# Nanobody design against a Sphingomonas Rap1a domain protein

The target was the Rap1a immunity protein domain-containing protein from an unclassified Sphingomonas.

Target sequence: MHRIFAVFCLSLSVPAAGQAARTFPILRAGQPVVCADLNDGDQDLREVMRQWIIGFWSGMNVGERAQAGSVGRNTSASGVFGEIALFCKSHPSMLIDQATFAVRERMRKAGN

Starting nanobody, numbered sequentially along the chain: EVQLVESGGGLVQAGGSLRLSCVASGIGASVNHLAWYRQPPGNERDWVATITKKNPYYADSVKGRFTVSRDNAKNTLYLQMNSLEPEDTATYYCWDQLRNIWGQGTLVTVSS

The predicted pose of the binder on its target:
């Protein structure tokens, strides 16, 4: 007495190269600047990095309008720069976009 | 205007060495905002190495094999590449991070 069980339809998909992760260049015309330059870079480069950080942080807040409050409401721009500079001391080879994102996520989780 | 000229690329066997140079010239030229990037065939430009005013920093893929240095008197940035692997095959660029100016690049091909 042979019972045929219901055929399990397996959908076989082969992931294309690059579909598992999307990369998006943050800085036009180039790669992100390394985190160490926020502390060790020359003064003009550090100022450009700070302005970029504010733009990136603000852009993420705008993109998250559906959430209550913006990240960093209880601190200042100089407080944000201080937290990222401290993070960069322990992560000097991390790219500045990744470091900014990581610090912002830490502030979100802390209720900032 | 600032111009960047890379040199020292070529064809080398795996395990070999090359030394790249980037000469900066023109009004405002400085090696204090220069970094090494590379573009593998068909890919985006990736950060390789930066030397800040205080310390060198490296991408994980080149740590221990590549050494970045500079000569401020000659306005020249160097990249010493040892223990080369086929995955190091790329066009190597020097980037003025402050002015957003790229050199023309120098091709490095590492054969197995």
């Amino acid at each position: 007495m042979h019972r045929i069980f219901a055929v399990f339809c397996l959908s076989l998909s082969v992931p294309a190269a690059g579909q598992a992760a999307r990369t998006f260049p943050i800085l036009r015309a180039g790669q992100p600047v390394v985190c160490a330059d926020l502390n060790d870079g020359d003064q003009d480069l550090r100022e450009v990095m700070r302005q970029w950080i504010i733009g990136f942080w603000s852009g993420m807040n705008v993109g998250e309008r559906a959430q209550a409050g913006s990240v960093g409401r209880n601190t200042s721009a100089s407080g944000v720069f201080g937290e990222i500079a401290l993070f960069c001391k322990s992560h000097p080879s991390m790219l500045i976009d990744q470091a900014t994102f990581a610090v912002r996520e830490r502030m979100r989780k802390a209720g900032n | 205007e600032v111009q960047l000229v890379e040199s020292g690329g070529g064809l080398v066997q795996a395990g070999g060495s090359l030394r790249l140079s980037c000469v900066a010239s023109g009004i405002g030229a400085s090696v204090n905002h220069l970094a090494w990037y590379r573009q593998p065939p068909g890919n985006e430009r990736d950060w390789v190495a930066t030397i800040t005013k205080k310390n060198p920093y490296y991408a994980d893929s080149v740590k221990g094999r590549f050494t970045v240095s500079r000569d401020n008197a000659k306005n020249t940035l160097y990249l010493q590449m040892n223990s080369l692997e086929p995955e190091d095959t790329a066009t190597y660029y020097c980037w003025d991070q402050l002015r957003n100016i790229w050199g023309q690049g120098t091709l490095v091909t590492v054969s197995s």

All structures and outcomes here were computed predictions, and none was tested by experiment.

Round 1. The swaps K53->Y/K54->N/N55->K in the binder's CDR2 made predicted binding far weaker than in the starting design. K53 had rested against target D42 and K54 against target D40, while N55 only grazed D40. The variant could not be placed on the target with confidence. Removing two positive charges beside acidic residues may have cost some attraction, but the effects of the three swaps could not be separated.

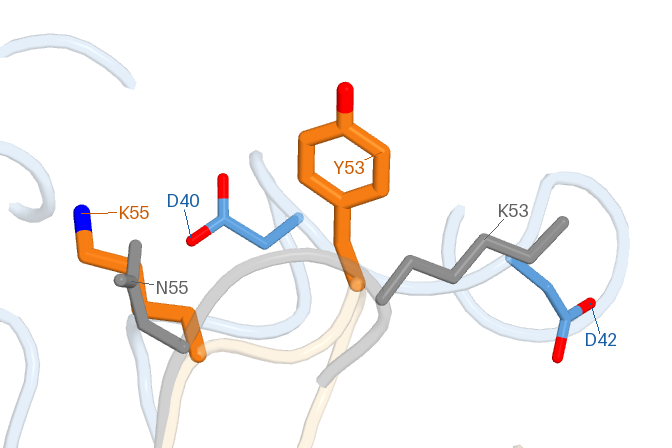
K53->Y and N55->K near target D40 and D42, with the variant laid onto the earlier pose, old side chains in gray, new ones in orange and target residues in blue. These views use one predicted model apiece and draw its polar contacts as dashes; the text goes by what most predictions agree on, which may be fewer bonds.

Round 2. H33->W/T50->S/K53->R gave a far poorer predicted binder than the running best, which was still the starting design. In the binder, H33 of CDR1 had hydrogen-bonded to target D42, T50 had lain against target V34, and K53 had touched D42. No reliable pose emerged afterward. Arginine preserved the charge at 53, so the bulky tryptophan or the loss of threonine's methyl group seemed likelier causes, though neither was isolated.

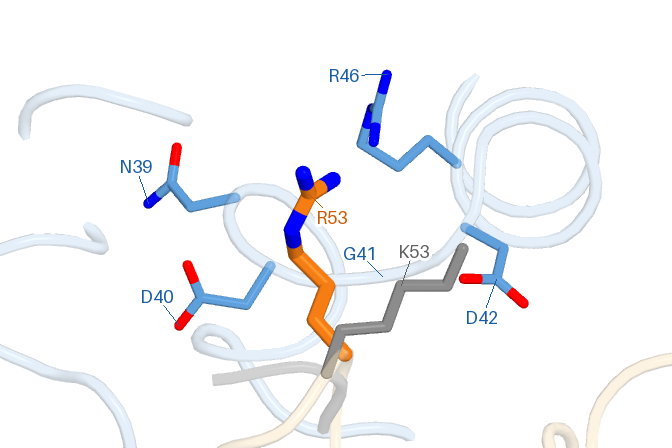
K53->R beside target D40, G41 and D42.

Round 3. H33->K alone was predicted to be very harmful. The histidine had formed a hydrogen bond to target D42, and with lysine the binder's placement became uncertain. Lysine can pair with aspartate, so a positive charge was evidently not enough here. The site probably depended on the shorter reach and fixed shape of the imidazole ring.

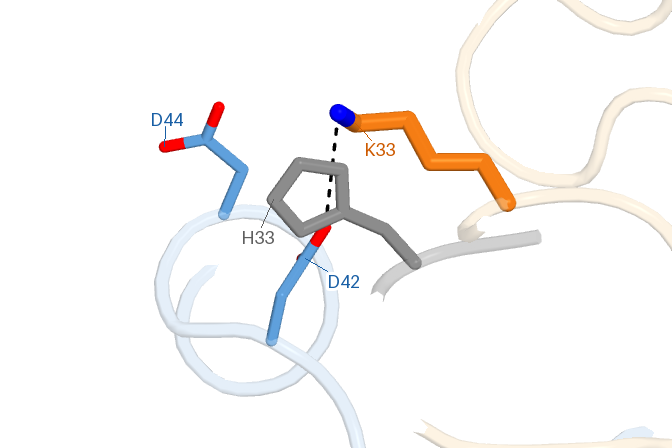
H33->K with target D42 and D44.

Round 4. With T50->I/Y57->F/N100->Q, predicted affinity was far lower. Binder T50 had contacted target V34, and binder Y57 had lain against target A36 and P92 while hydrogen-bonding to D40. N100 in CDR3 had only brushed target R28. The swaps removed two hydroxyl groups and added bulk at position 50, but without a dependable pose it was unclear which change mattered.

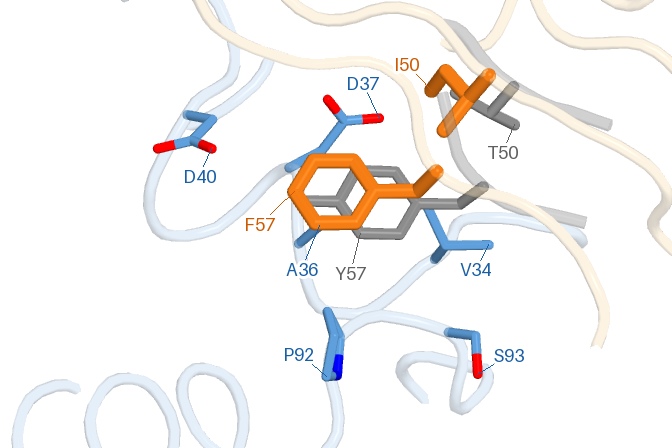
Y57->F and T50->I among target V34, A36, D40 and P92.

Round 5. L98->D in CDR3 was far inferior to the running best by the score. The leucine had sat against target D44, and the aspartate variant found no convincing position on the target. The likely explanation was that a negative charge beside D44 caused repulsion while also removing a nonpolar packing surface.

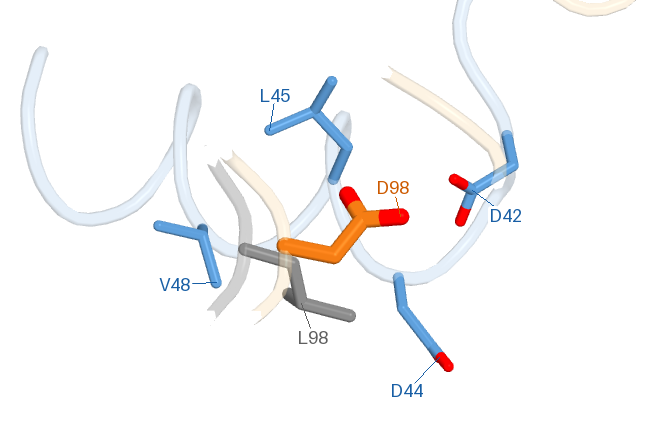
L98->D laid onto the earlier pose, near target D44, L45 and V48.

Round 6. Predicted binding was much weaker after Y58->F/Q97->L/L98->S. Binder Y58 had made only glancing contact with target S93, whereas Q97 and L98 in CDR3 had packed against target V33 and D44, respectively. The new contacts could not be assigned reliably. Reversing the polar and nonpolar character of two adjacent interface residues was a plausible cause, although neither could be blamed individually.

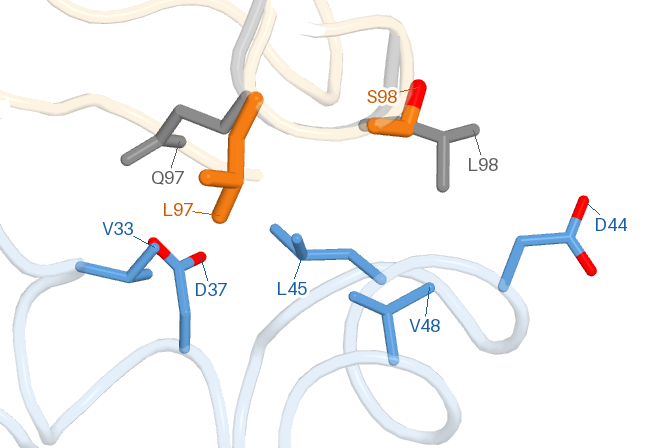
Q97->L and L98->S overlaid on the earlier pose, with target V33, D37, D44 and L45.

Round 7. K54->W/Y57->N/L98->V produced a much poorer predicted binder. All three binder positions had touched the target: K54 at D40, Y57 at A36, D40 and P92, and L98 at D44. The variant had no well-defined pose. Losing the lysine's charge or the tyrosine's broad ring was a larger chemical change than shortening leucine to valine, but this round did not distinguish among them.

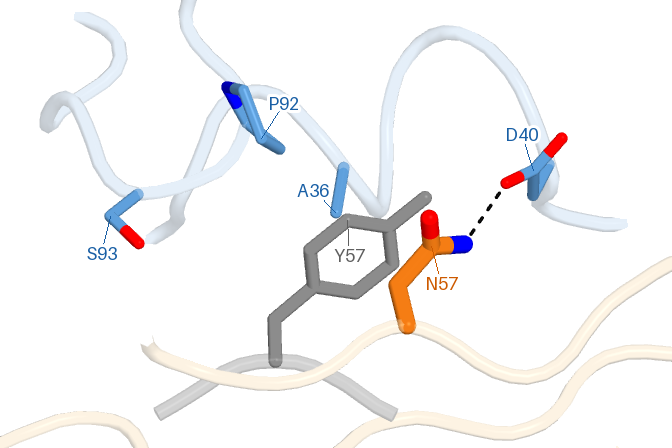
Y57->N facing target A36, D40, P92 and S93.

Round 8. The combination H33->S/Y57->F/L98->A was predicted to be strongly harmful. It removed the imidazole that had bonded to target D42, the hydroxyl that had bonded to target D40, and most of the side chain that had met target D44. No trustworthy complex was obtained. Trimming all three CDRs at once may have left too little contact to hold the binder in place.

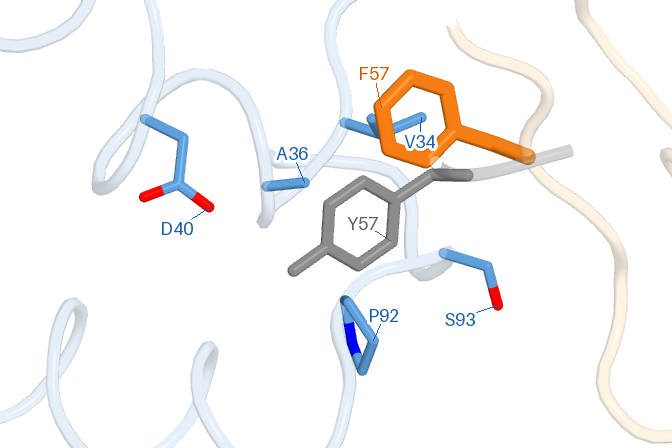
Y57->F with target V34, A36, D40 and P92.

Round 9. Y58->H was predicted to be harmless, leaving the design about level with the running best. Histidine skimmed target S93 just as tyrosine had, which suggested that this binder position lay at the rim of the interface and contributed little. The swap was not carried forward.

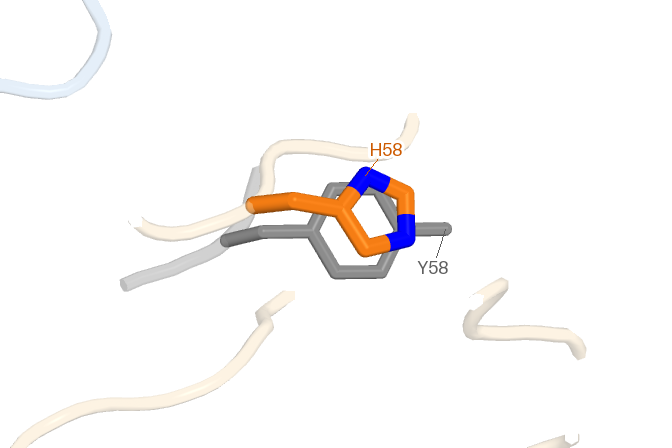
Y58->H, with no target residue close enough to be drawn.

Round 10. T52->K lowered predicted affinity. The CDR2 threonine had been tucked against target A36, D37 and D40, and the lysine variant could not be positioned with confidence. Although two aspartates lay nearby, the space probably suited a short side chain better than a long, charged one. The starting design remained the running best.

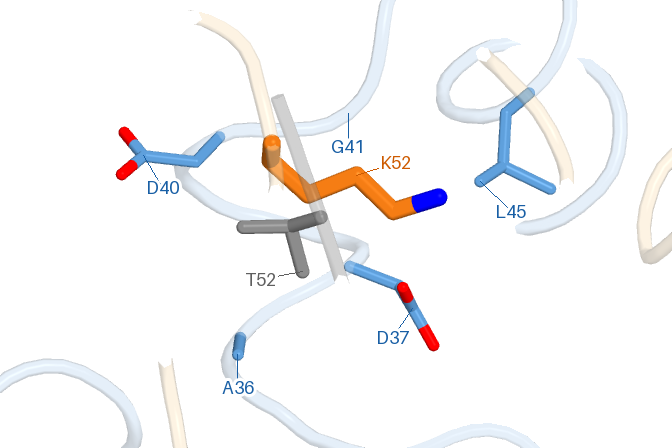
T52->K among target A36, D37, D40 and L45.

Round 11. Y57->I/Y58->F/L98->Y was far inferior by the score. Binder Y57 had met target A36, D40 and P92, Y58 had lightly touched target S93, and L98 had leaned on target D44. The variant's pose was unresolved. Removing the ring at 57 could have left a gap, and adding one at 98 could have caused crowding, but neither idea was tested separately.

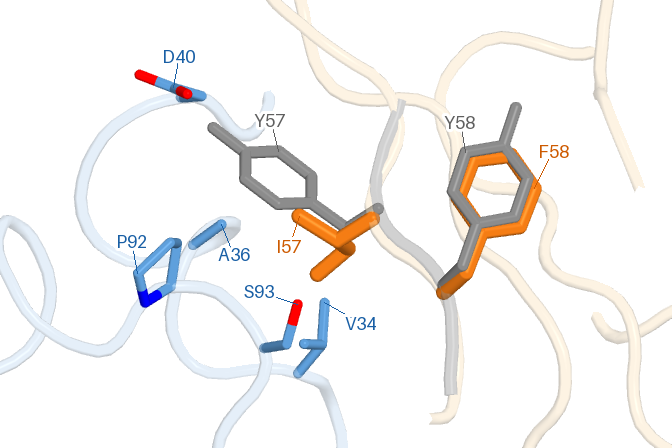
Y57->I and Y58->F laid onto the earlier pose, near target A36, D40, P92 and S93.

Round 12. L34->V/K53->S/R99->K made predicted binding stronger, and the variant became the running best. Where binder K53 had rested against target D42, S53 hydrogen-bonded to the backbone of target D40 through both its side chain and its own backbone. Binder positions 34 and 99 had no persistent target contact before or after. A small polar residue may have let CDR2 settle closer to the target, though indirect help from the other two swaps could not be excluded.

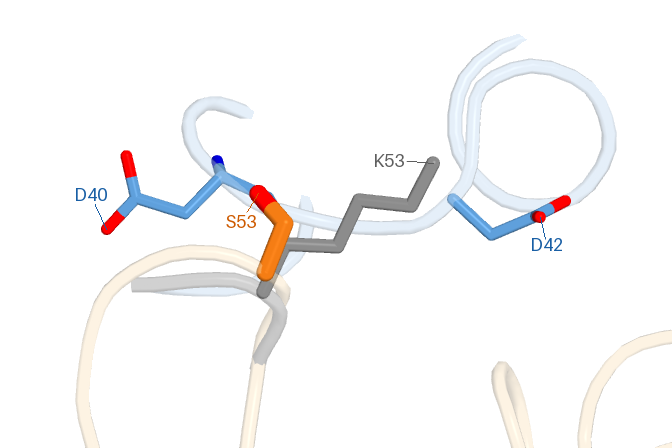
K53->S beside target D40 and D42.

Round 13. Q97->K gave a better predicted binder and was added to the running best. The glutamine had touched target V33 and L45. Lysine kept the V33 contact and formed a salt bridge with target D37, so it seemed to suit a site that offered a nonpolar surface for its stem and an acid for its tip. In CDR2, T52 gained a hydrogen bond to target D40, while S53 lost its backbone-to-backbone bond with that residue.

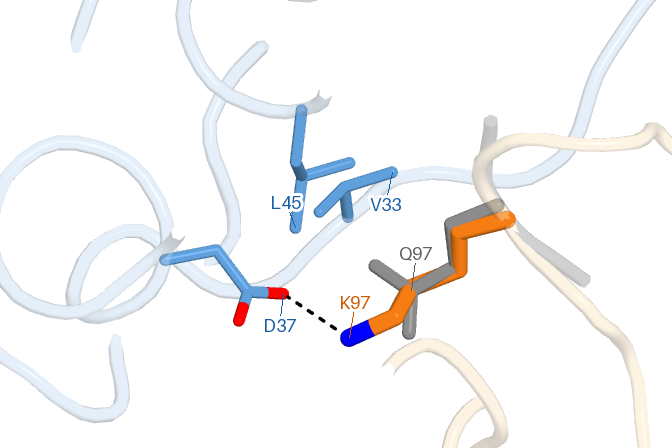
Q97->K with target V33, D37 and L45.

Round 14. After K97->I, predicted affinity was far lower than that of the running best. The salt bridge to target D37 and the contact with V33 gave way to packing against target P32, and the binder shifted. Its Y37, W47 and T50 made new contacts with P32, but Y37 lost its hydrogen bond to the P32 backbone and its contact with target Q31, and H33 no longer packed against target D42. Nonpolar contact alone apparently could not replace the lysine's reach and charge.

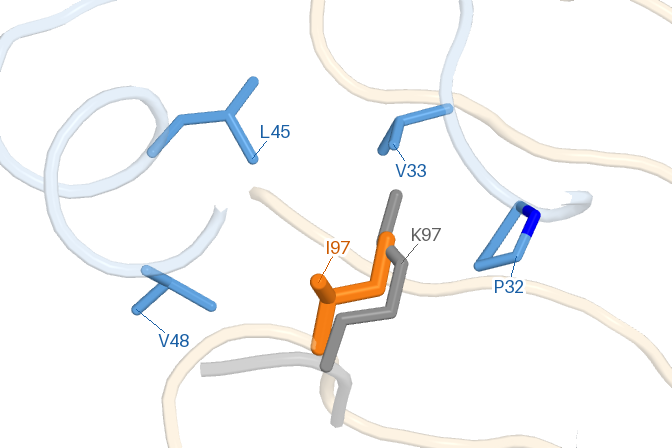
K97->I with the old binder laid onto the new pose, near target P32, V33 and L45.

Round 15. L98->V left predicted binding essentially unchanged. Valine retained the contact with target D44 and also met target L45, so a smaller aliphatic residue appeared adequate here. The added contact brought no clear gain, and the running best kept its leucine.

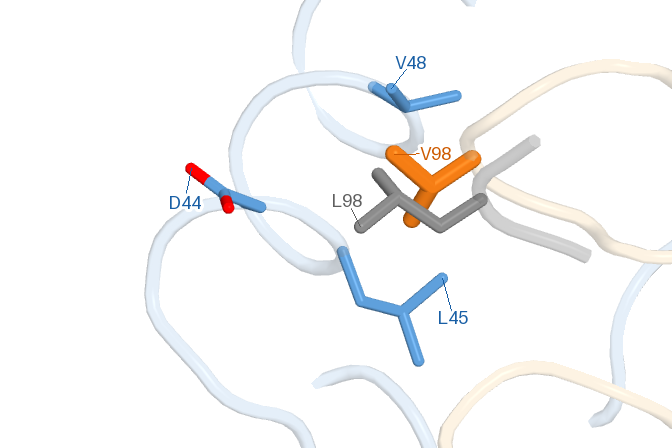
L98->V beside target D44, L45 and V48.

Round 16. S30->N/V31->I/L98->V was superior by the score, and all three swaps entered the running best. Binder V98 again met target D44 and L45. In CDR1, position 30 gained a faint contact with target D42, while position 31 still had no lasting contact. Binder Y37 now packed against target P32 instead of Q31, and K97 reached target L45, but H33 lost contact with L45 and Y57 lost its hydrogen bond to target D40. Since L98->V alone had been neutral, the CDR1 swaps probably contributed, on their own or together with it. The contacts did not clearly explain how.

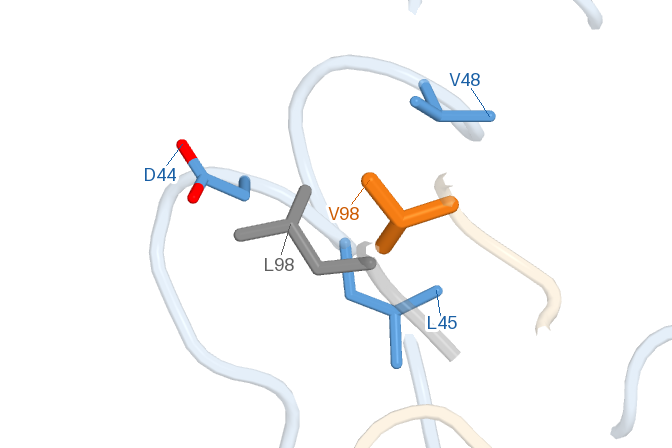
L98->V in the triple variant, with target D44, L45 and V48.

Round 17. T50->L was predicted to be highly harmful. The threonine had sat against target V34, and with leucine no reliable pose was found. A larger hydrophobic residue might seem a good partner for valine, but serine and isoleucine had also appeared here in much poorer variants, albeit alongside other swaps. The position may have needed threonine's particular size and shape.

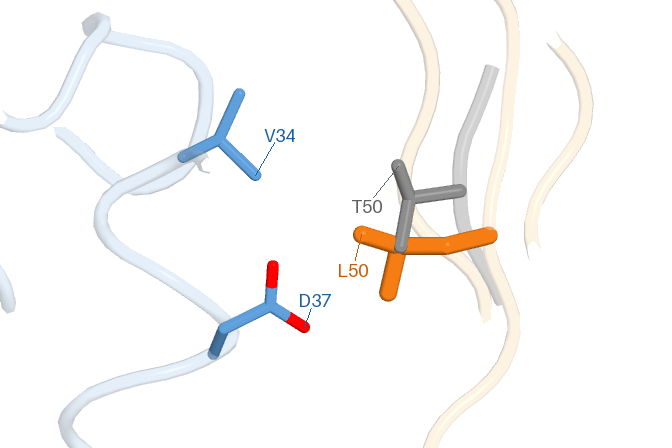
T50->L next to target V34 and D37.

Round 18. Y57->P made predicted binding far weaker. The tyrosine had spanned target A36 and P92, whereas proline touched A36 and D40 in a shifted pose. Binder K97 gained packing against target D37, but W47 lost target L95, T50 lost target V34, and T52 lost its hydrogen bond to target D40. Proline probably both removed a broad packing surface and constrained the CDR2 backbone, which would explain why the losses spread to other positions.

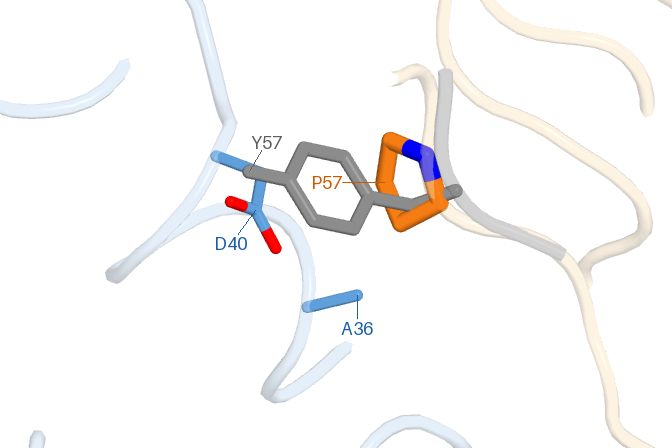
Y57->P with the old binder laid onto the new pose, beside target A36 and D40.

Round 19. K54->I/K97->Y/V98->L yielded a far poorer predicted binder than the running best. Binder K54 had contacted target D40, K97 had paired with target D37 while lying against V33 and L45, and V98 had met target D44 and L45. The variant could not be placed confidently. Leucine had been acceptable at 98 before, so the loss of two lysines facing aspartates was the more likely cause.

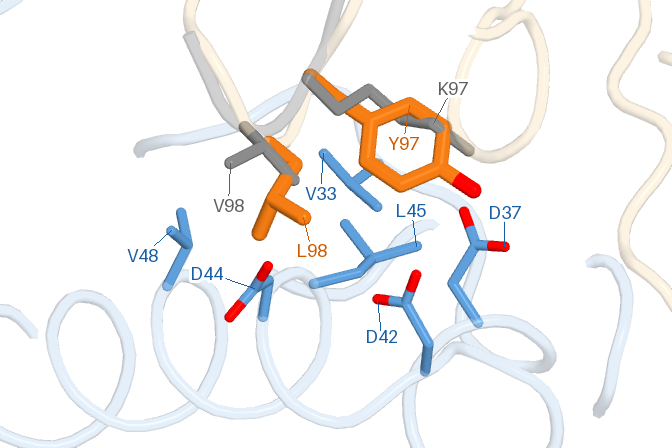
K97->Y and V98->L laid onto the earlier pose, with target V33, D37, D44 and L45.

The best design overall came from round 16 and carried S30->N/V31->I/L34->V/K53->S/Q97->K/L98->V/R99->K. It was a far better predicted binder than the starting design, and its interface was modelled with confidence.

Final sequence: EVQLVESGGGLVQAGGSLRLSCVASGIGANINHVAWYRQPPGNERDWVATITSKNPYYADSVKGRFTVSRDNAKNTLYLQMNSLEPEDTATYYCWDKVKNIWGQGTLVTVSS

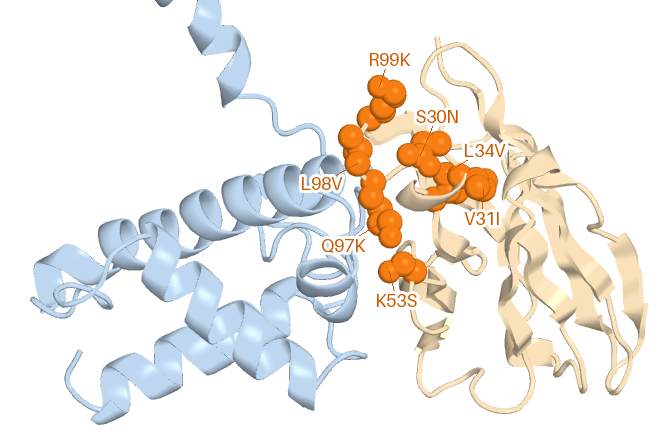
The whole final complex, with the target in pale blue, the binder in pale orange and side chains that differ from the start as orange spheres.

The predictions favored a binder that met the target's aspartates with precisely placed polar groups. Lysine at binder position 97, paired with target D37, was the one gain traced to a single swap. Histidine at 33 bonded to target D42, while the small hydroxyl residues T52 and S53 bonded to target D40, with binder K54 alongside.

The favored packing came from threonine at binder position 50 against target V34, tyrosine at 57 across target A36 and P92, and valine or leucine at 98 beside target D44. Binder Y37, W47 and W95, which were never varied, together covered target P32, V33, V34 and L95. The predictions disfavored lysine at binder positions 33 and 52 despite the nearby acids, as well as leucine at 50, proline at 57, isoleucine at 97 and aspartate at 98.